Q: What is the target, and where does the binder sit?

A: The target is RsfS, the bacterial ribosomal silencing factor. A three-helix minibinder of 70 residues covers a largely hydrophobic site made of strands, neighbouring loops and the helices near the target's C terminus. All structures and outcomes here are predicted, not measured.

Q: Here is the target sequence: MAQKILPSKLRDLVSSSLDELKAVDPVTINVKKLSSFTDYMIIASGTSNRHIQSIGKKVLEDLKAKNIKPLGLEGEGSEEWVLIDAGDVVLHLMSASARAFYDLESLWDPELIR

And here is the starting binder: MSKSVEEYRIEIYRRFISGLASGDPKKAAEELLEILEEIIEDLGDEDSKEVKLLIVLAIVFFKYFERLAQ

Structure prediction before any mutation:
Amino acid sequence: MAQKILPSKLRDLVSSSLDELKAVDPVTINVKKLSSFTDYMIIASGTSNRHIQSIGKKVLEDLKAKNIKPLGLEGEGSEEWVLIDAGDVVLHLMSASARAFYDLESLWDPELIR
Amino acid sequence: MSKSVEEYRIEIYRRFISGLASGDPKKAAEELLEILEEIIEDLGDEDSKEVKLLIVLAIVFFKYFERLAQ
Repeated sequence: MAQKILPSKLRDLVSSSLDELKAVDPVTINVKKLSSFTDYMIIASGTSNRHIQSIGKKVLEDLKAKNIKPLGLEGEGSEEWVLIDAGDVVLHLMSASARAFYDLESLWDPELIR
Repeated sequence: MSKSVEEYRIEIYRRFISGLASGDPKKAAEELLEILEEIIEDLGDEDSKEVKLLIVLAIVFFKYFERLAQ
């Protein structure tokens, strides 16, 4: 039962980890009505590769401290984009330039949501 | 017919959103792999930061669904 945290509490846990390490411009999107797999998507930036990696490490440590094992990790060591899939919350950590290019927030464009 | 980086980005997003909605991660992964392969064939010889970022986008979304399909 240790991994059955409420989605909103998992969202807050990850957001707290981001805030502690000064992640830049975190945005939380409730995707429960759009996704069969997750409730929240959090997008945030780091100011350097080292900062992105430090934020990601902190998030993983805070999840582990609550006995929450991530379902997936992508882009470890990446300079531009790290994804941490915590189940009901998916975190995207990006450089500012990658974030501007990818523009994941535009996923709410009605032409994409059908 | 060749597509632009922007057109491919939109197609990747359509496949990602469709995959999230469908609840069928295996099919979503297959569709994202298909567009990834198309991008590489169409734009892979370009020495362009935008093309490299586009390929990374497709890979990240593909791997997300591939993991869910297991």

What do the binder mutations V60I+F65L do?

A: In helix 3, V60 rests on target W81 and F65 on target F37. The design comes out about level in the prediction, so neither mutation is kept. I60 adds target L83 while L65 loses steady contact, so a gain may offset a loss.

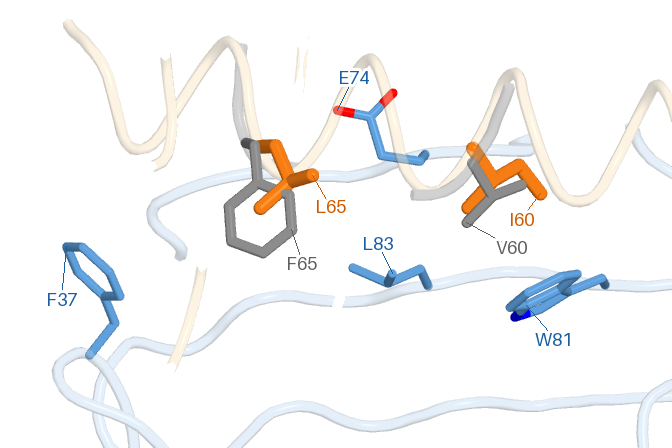
V60I+F65L near target F37, W81 and L83, with old side chains gray, new ones orange and target residues blue. Here and below, any dashes link polar atoms that lie close in one sampled model; the discussion ignores those that don't recur across predictions.

Q: What about R9K+P25A?

A: R9 in helix 1 hydrogen-bonds to the backbone of target Y102, and P25 in helix 2 lies against target F37. This is expected to be a far stronger binder and becomes the best design so far. K9 leans on target F101 and bonds to its backbone, while A25 keeps the F37 contact. Either could be responsible.

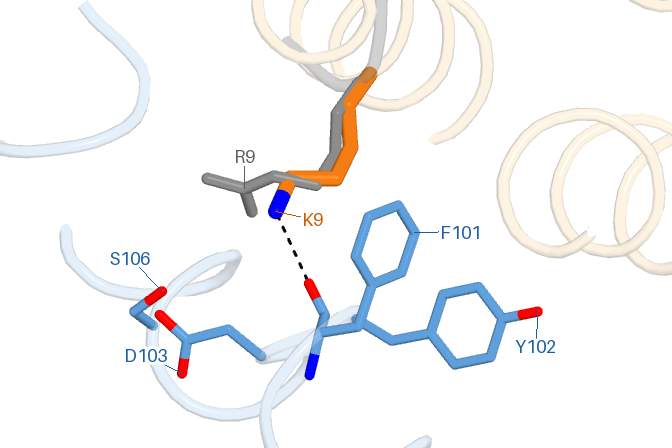
R9K beside target F101, Y102 and D103.

Q: With K9 and A25 in place, how does F61V+L68F fare?

A: In helix 3, F61 meets target W81 and L68 meets target F37. The design comes out far behind, with no reliable placement on the target. Valine may leave a hollow beside W81, or the new ring at 68 may fit poorly.

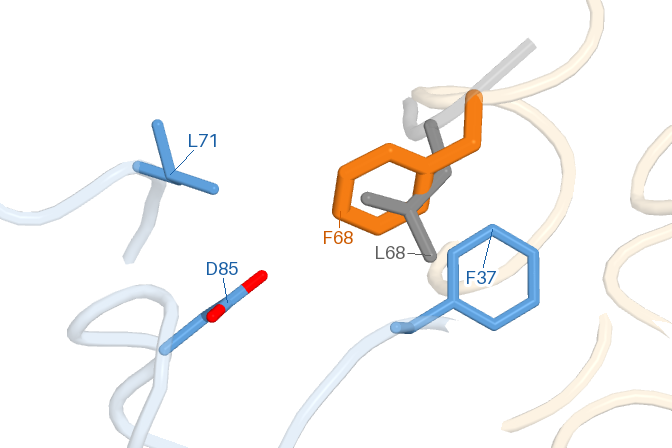
L68F beside target F37, L71 and D85.

Q: And L20Y+L68I?

A: L20 in helix 1 touches target S35 and W108, and its backbone bonds to target S36; L68 touches target F37. The pair is far inferior by the score. Those contacts survive and Y20 also reaches F37, so the contacts do not explain the drop.

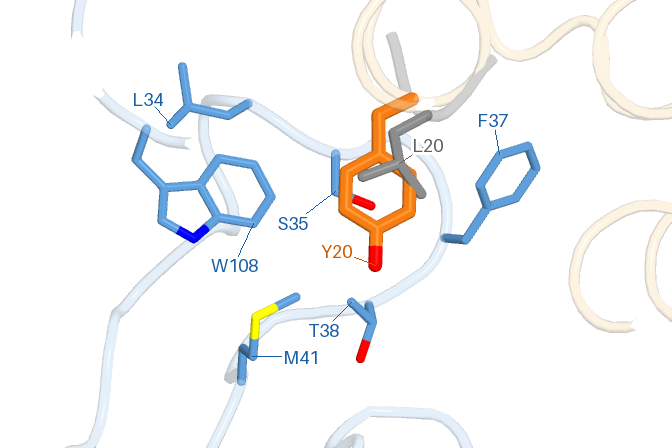
L20Y among target S35, F37 and W108.

Q: What happens with Y13I+K63R?

A: Y13 in helix 1 bonds to the backbone of target Y102 and lies against L104 and L107; K63 in helix 3 touches target E74. A much weaker binder is expected. R63 gains a salt bridge to E74, but I13 only grazes the target. Isoleucine has no side-chain hydrogen-bond donor, and the loss at 13 probably outweighs the new charge pair.

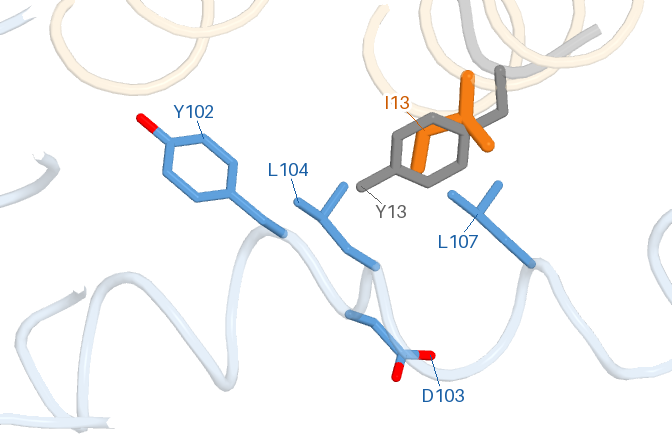
Y13I near target Y102, L104 and L107.

Q: How about S4T+L20M?

A: S4, in a binder loop, has no lasting target contact, while L20 sits by target S35, S36 and W108. The prediction is essentially unchanged, and neither is kept. T4 stays unengaged, and flexible M20 adds target F37 with no evident benefit.

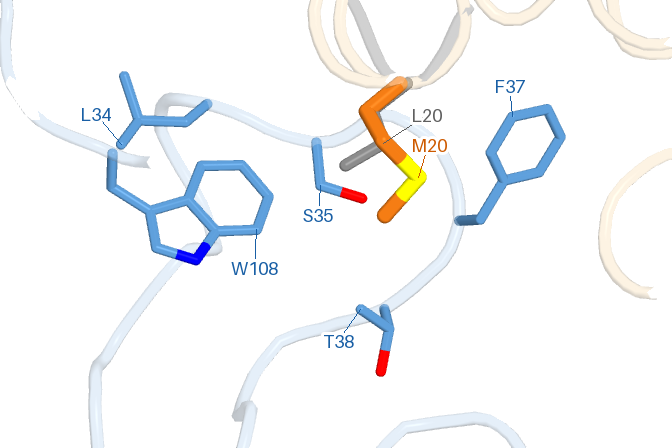
L20M among target S35, F37 and W108.

Q: What does K9S+F61H do?

A: K9 engages target F101, and F61 rests on target W81. The design falls far behind in the prediction and has no dependable bound arrangement. Serine is probably too short to reach F101, and histidine may be too polar for the place beside W81.

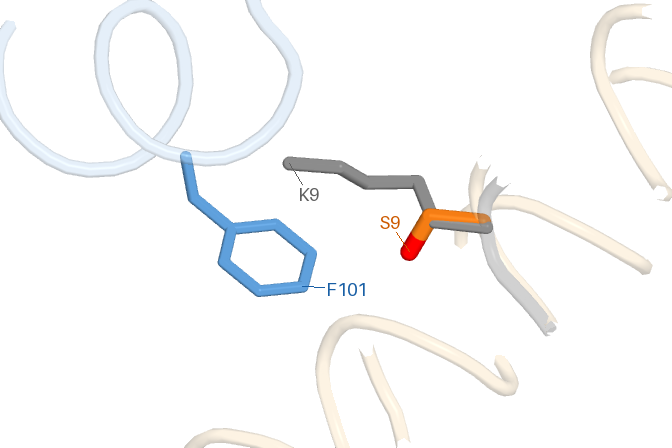
K9S near target F101, with the variant laid onto the earlier design's pose.

Q: And L53V+F61L?

A: L53 in helix 3 nestles against target F101 and Y102, its backbone bonding to Y102, and F61 meets target W81. This is expected to be a far weaker binder, and its placement is uncertain. Both replacements are hydrophobic but smaller, suggesting that reach and shape matter here.

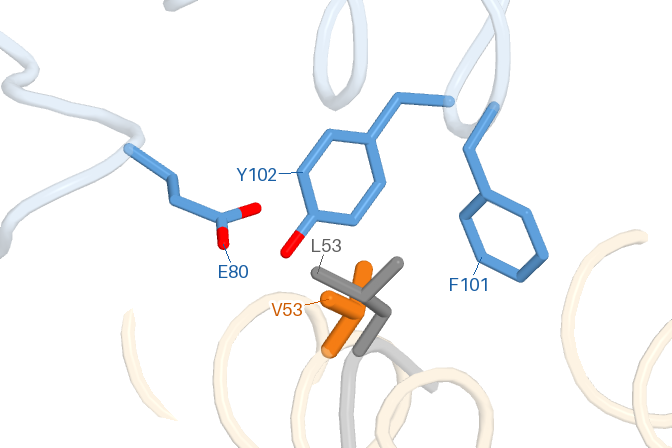
L53V beside target E80, F101 and Y102.

Q: What comes of G23N+L54W?

A: G23, in a binder loop, skims target S36 and F37; L54 in helix 3 skims target F101. The design is far inferior by the score, with no convincing complex. The loop may need glycine's backbone freedom, or tryptophan may be too bulky.

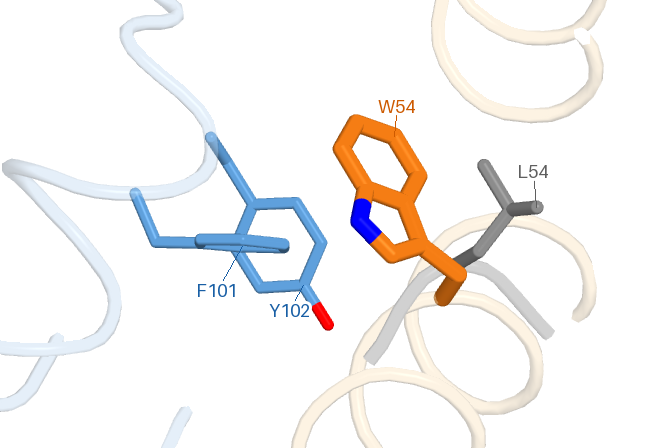
L54W near target F101 and Y102.

Q: What about A25L alone?

A: A25 sits against target F37. The design comes out far behind and no longer docks reliably in the prediction. This mutation alone is responsible, probably because the space beside F37 cannot take a leucine.

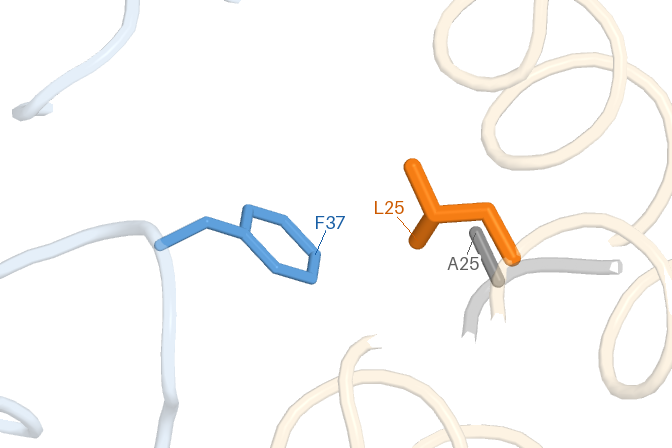
A25L beside target F37.

Q: And K9L+A25V?

A: K9 bonds to the backbone of target F101, and A25 touches target F37. A much weaker binder is expected, with no trustworthy placement. Leucine cannot make lysine's hydrogen bond, and branched valine may crowd position 25, though the effects are not separated.

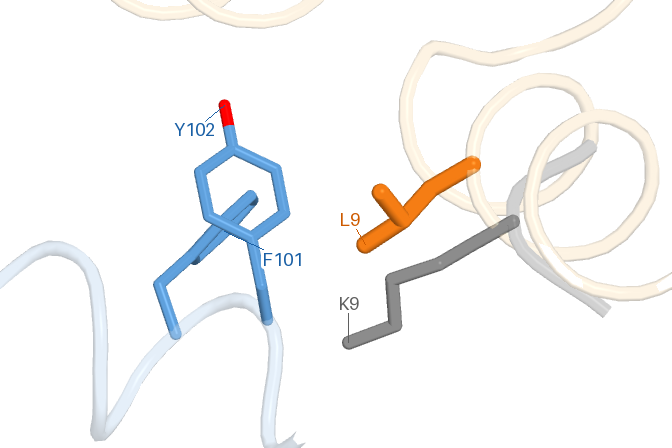
K9L near target F101 and Y102.

Q: How does L54A+L57V do?

A: L54 only brushes target F101, whereas L57, also in helix 3, presses on target W81 and Y102. The pair is far inferior by the score, and the binder's position is unresolved. Shortening both leucines may loosen the interface or the binder's own packing.

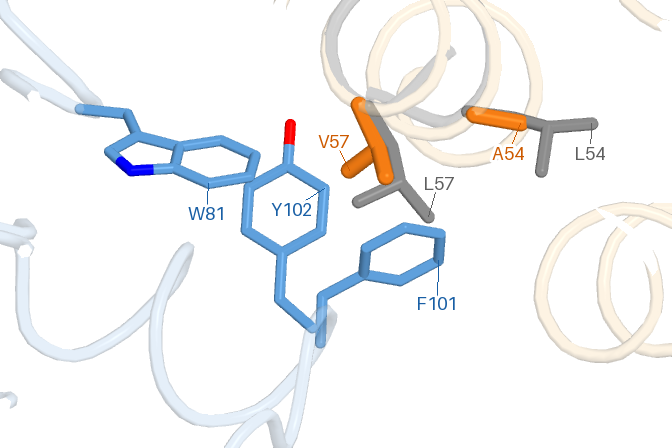
L54A+L57V near target W81, F101 and Y102, with the variant laid onto the earlier design's pose.

Q: What about V60L+F61Y?

A: Both original residues contact target W81. The design lands far behind in the prediction, without a credible bound structure. Tyrosine's hydroxyl may be unwelcome in a hydrophobic spot. Every design replacing F61 fares badly, which suggests phenylalanine matters, although each carries another mutation.

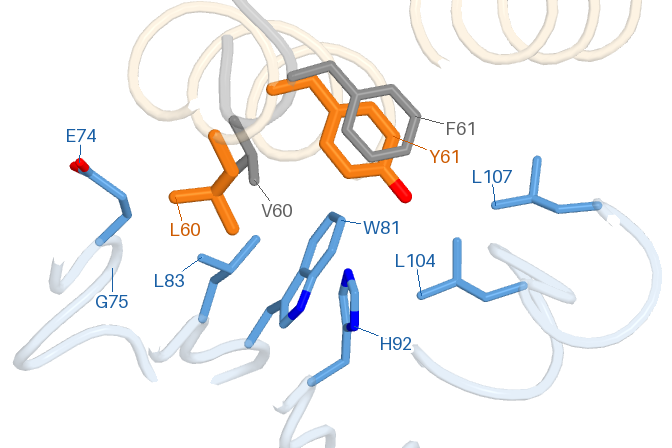
V60L+F61Y among target W81, L83, H92 and L104.

Q: And Y13K+V60I?

A: Y13 bonds to the backbone of target Y102 and touches L104 and L107, while V60 rests on target W81. The design comes out ahead and becomes the best design so far. K13 hydrogen-bonds to target S106 and the backbones of Y102 and D103, keeping contact with L107. I60 spreads over target E74, W81 and L83. Lysine's amine plausibly suits these oxygen atoms, but I60 may contribute too.

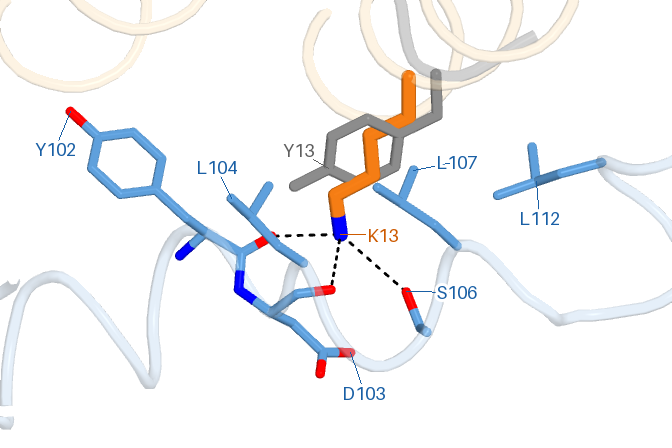
Y13K beside target Y102, D103, S106 and L107.

Q: With K13 and I60 carried forward, what does V56L do?

A: V56 in helix 3 scarcely reaches target W81 and Y102. The design is superior by the score and is now the best design so far. L56 lies against target S78, E80 and W81, so the longer side chain probably fills unused space. Nearby, binder K49 gains a hydrogen bond to target S97, and binder L53 reaches target A98.

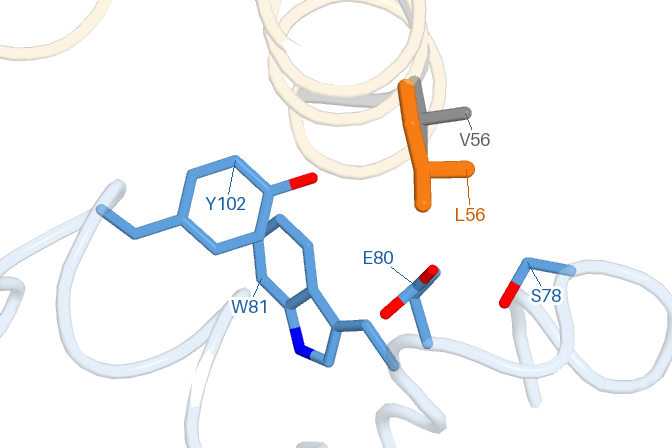
V56L beside target S78, E80 and W81.

Q: What about E50L on that design?

A: E50 in helix 3 lies against target F101. The result is expected to be a far weaker binder. L50 still touches F101, while binder L56 and I60 lose target S78 and G75, respectively. The helix may shift, or this position may prefer a charged group; the contacts leave the size of the drop unexplained.

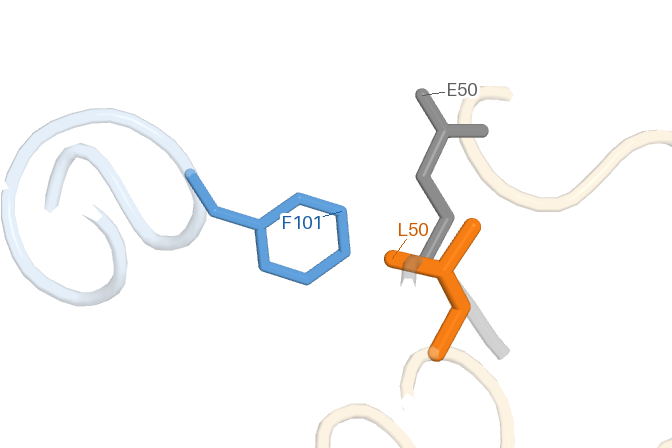
E50L beside target F101.

Q: How does G19L+L57M fare?

A: G19 in helix 1 grazes target F37, and L57 presses on target W81 and Y102. The pair comes out behind in the prediction. L19 still only grazes F37 and M57 keeps both partners, but binder L53 loses target A98 and binder L56 loses target W81. Methionine may unsettle its neighbours, though L19 could share the blame.

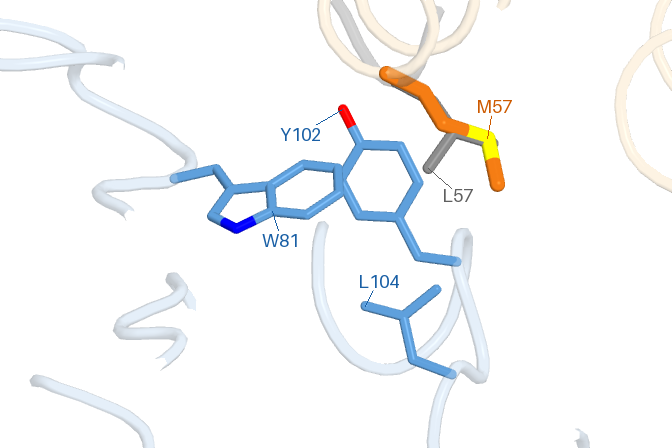
L57M among target W81, Y102 and L104.

Q: And K13Y+L68Y?

A: K13 bonds to the backbones of target Y102 and D103 and touches L107 and L112; L68 meets target F37. The design is inferior by the score. Y68 adds target L71 and a hydrogen bond to target D85, but Y13 lacks the D103 bond, and several contacts elsewhere disappear. This fits a preference for lysine at 13 without isolating it.

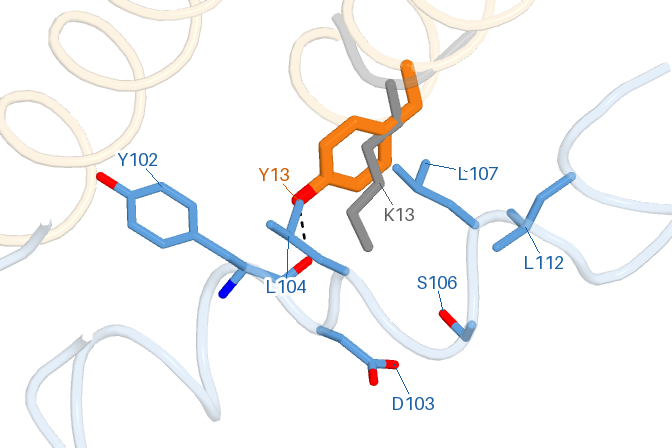
K13Y near target Y102, D103, L104 and L107.

Q: Which design is best overall?

A: The one carrying R9K+Y13K+P25A+V56L+V60I. It is expected to be a far stronger binder than the start, and its interface is predicted with confidence.

Its sequence is: MSKSVEEYKIEIKRRFISGLASGDAKKAAEELLEILEEIIEDLGDEDSKEVKLLILLAIIFFKYFERLAQ

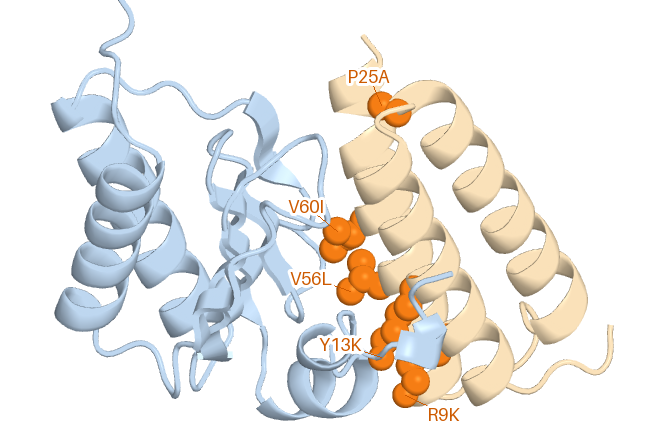
The whole final complex, with the target pale blue, the binder pale orange and side chains that differ from the start as orange spheres.

Q: What does this target want from a binder?

A: The predictions favor a closely fitted hydrophobic face on helix 3. Binder L56, L57, I60 and F61 surround target W81, and binder L53 meets target F101 and Y102. Leucine at 56 is the only gain shown by a single mutation.

On helix 1, they favor lysines at 9 and 13, which offer hydrogen bonds to the target backbone from F101 to D103, though each arrives with another mutation. Binder F16 and I17 cover target L107, and the backbone of binder L20 and A21 bonds to the target loop at L34 and S36. Target F37 is met by a small alanine at binder position 25, along with binder F65 and L68.

The predictions disfavor leucine at binder positions 25 and 50. Less certainly, since the evidence comes from paired mutations, they disfavor replacing binder F61, shortening binder L53 or L57, and putting short or purely hydrophobic side chains at 9 and 13.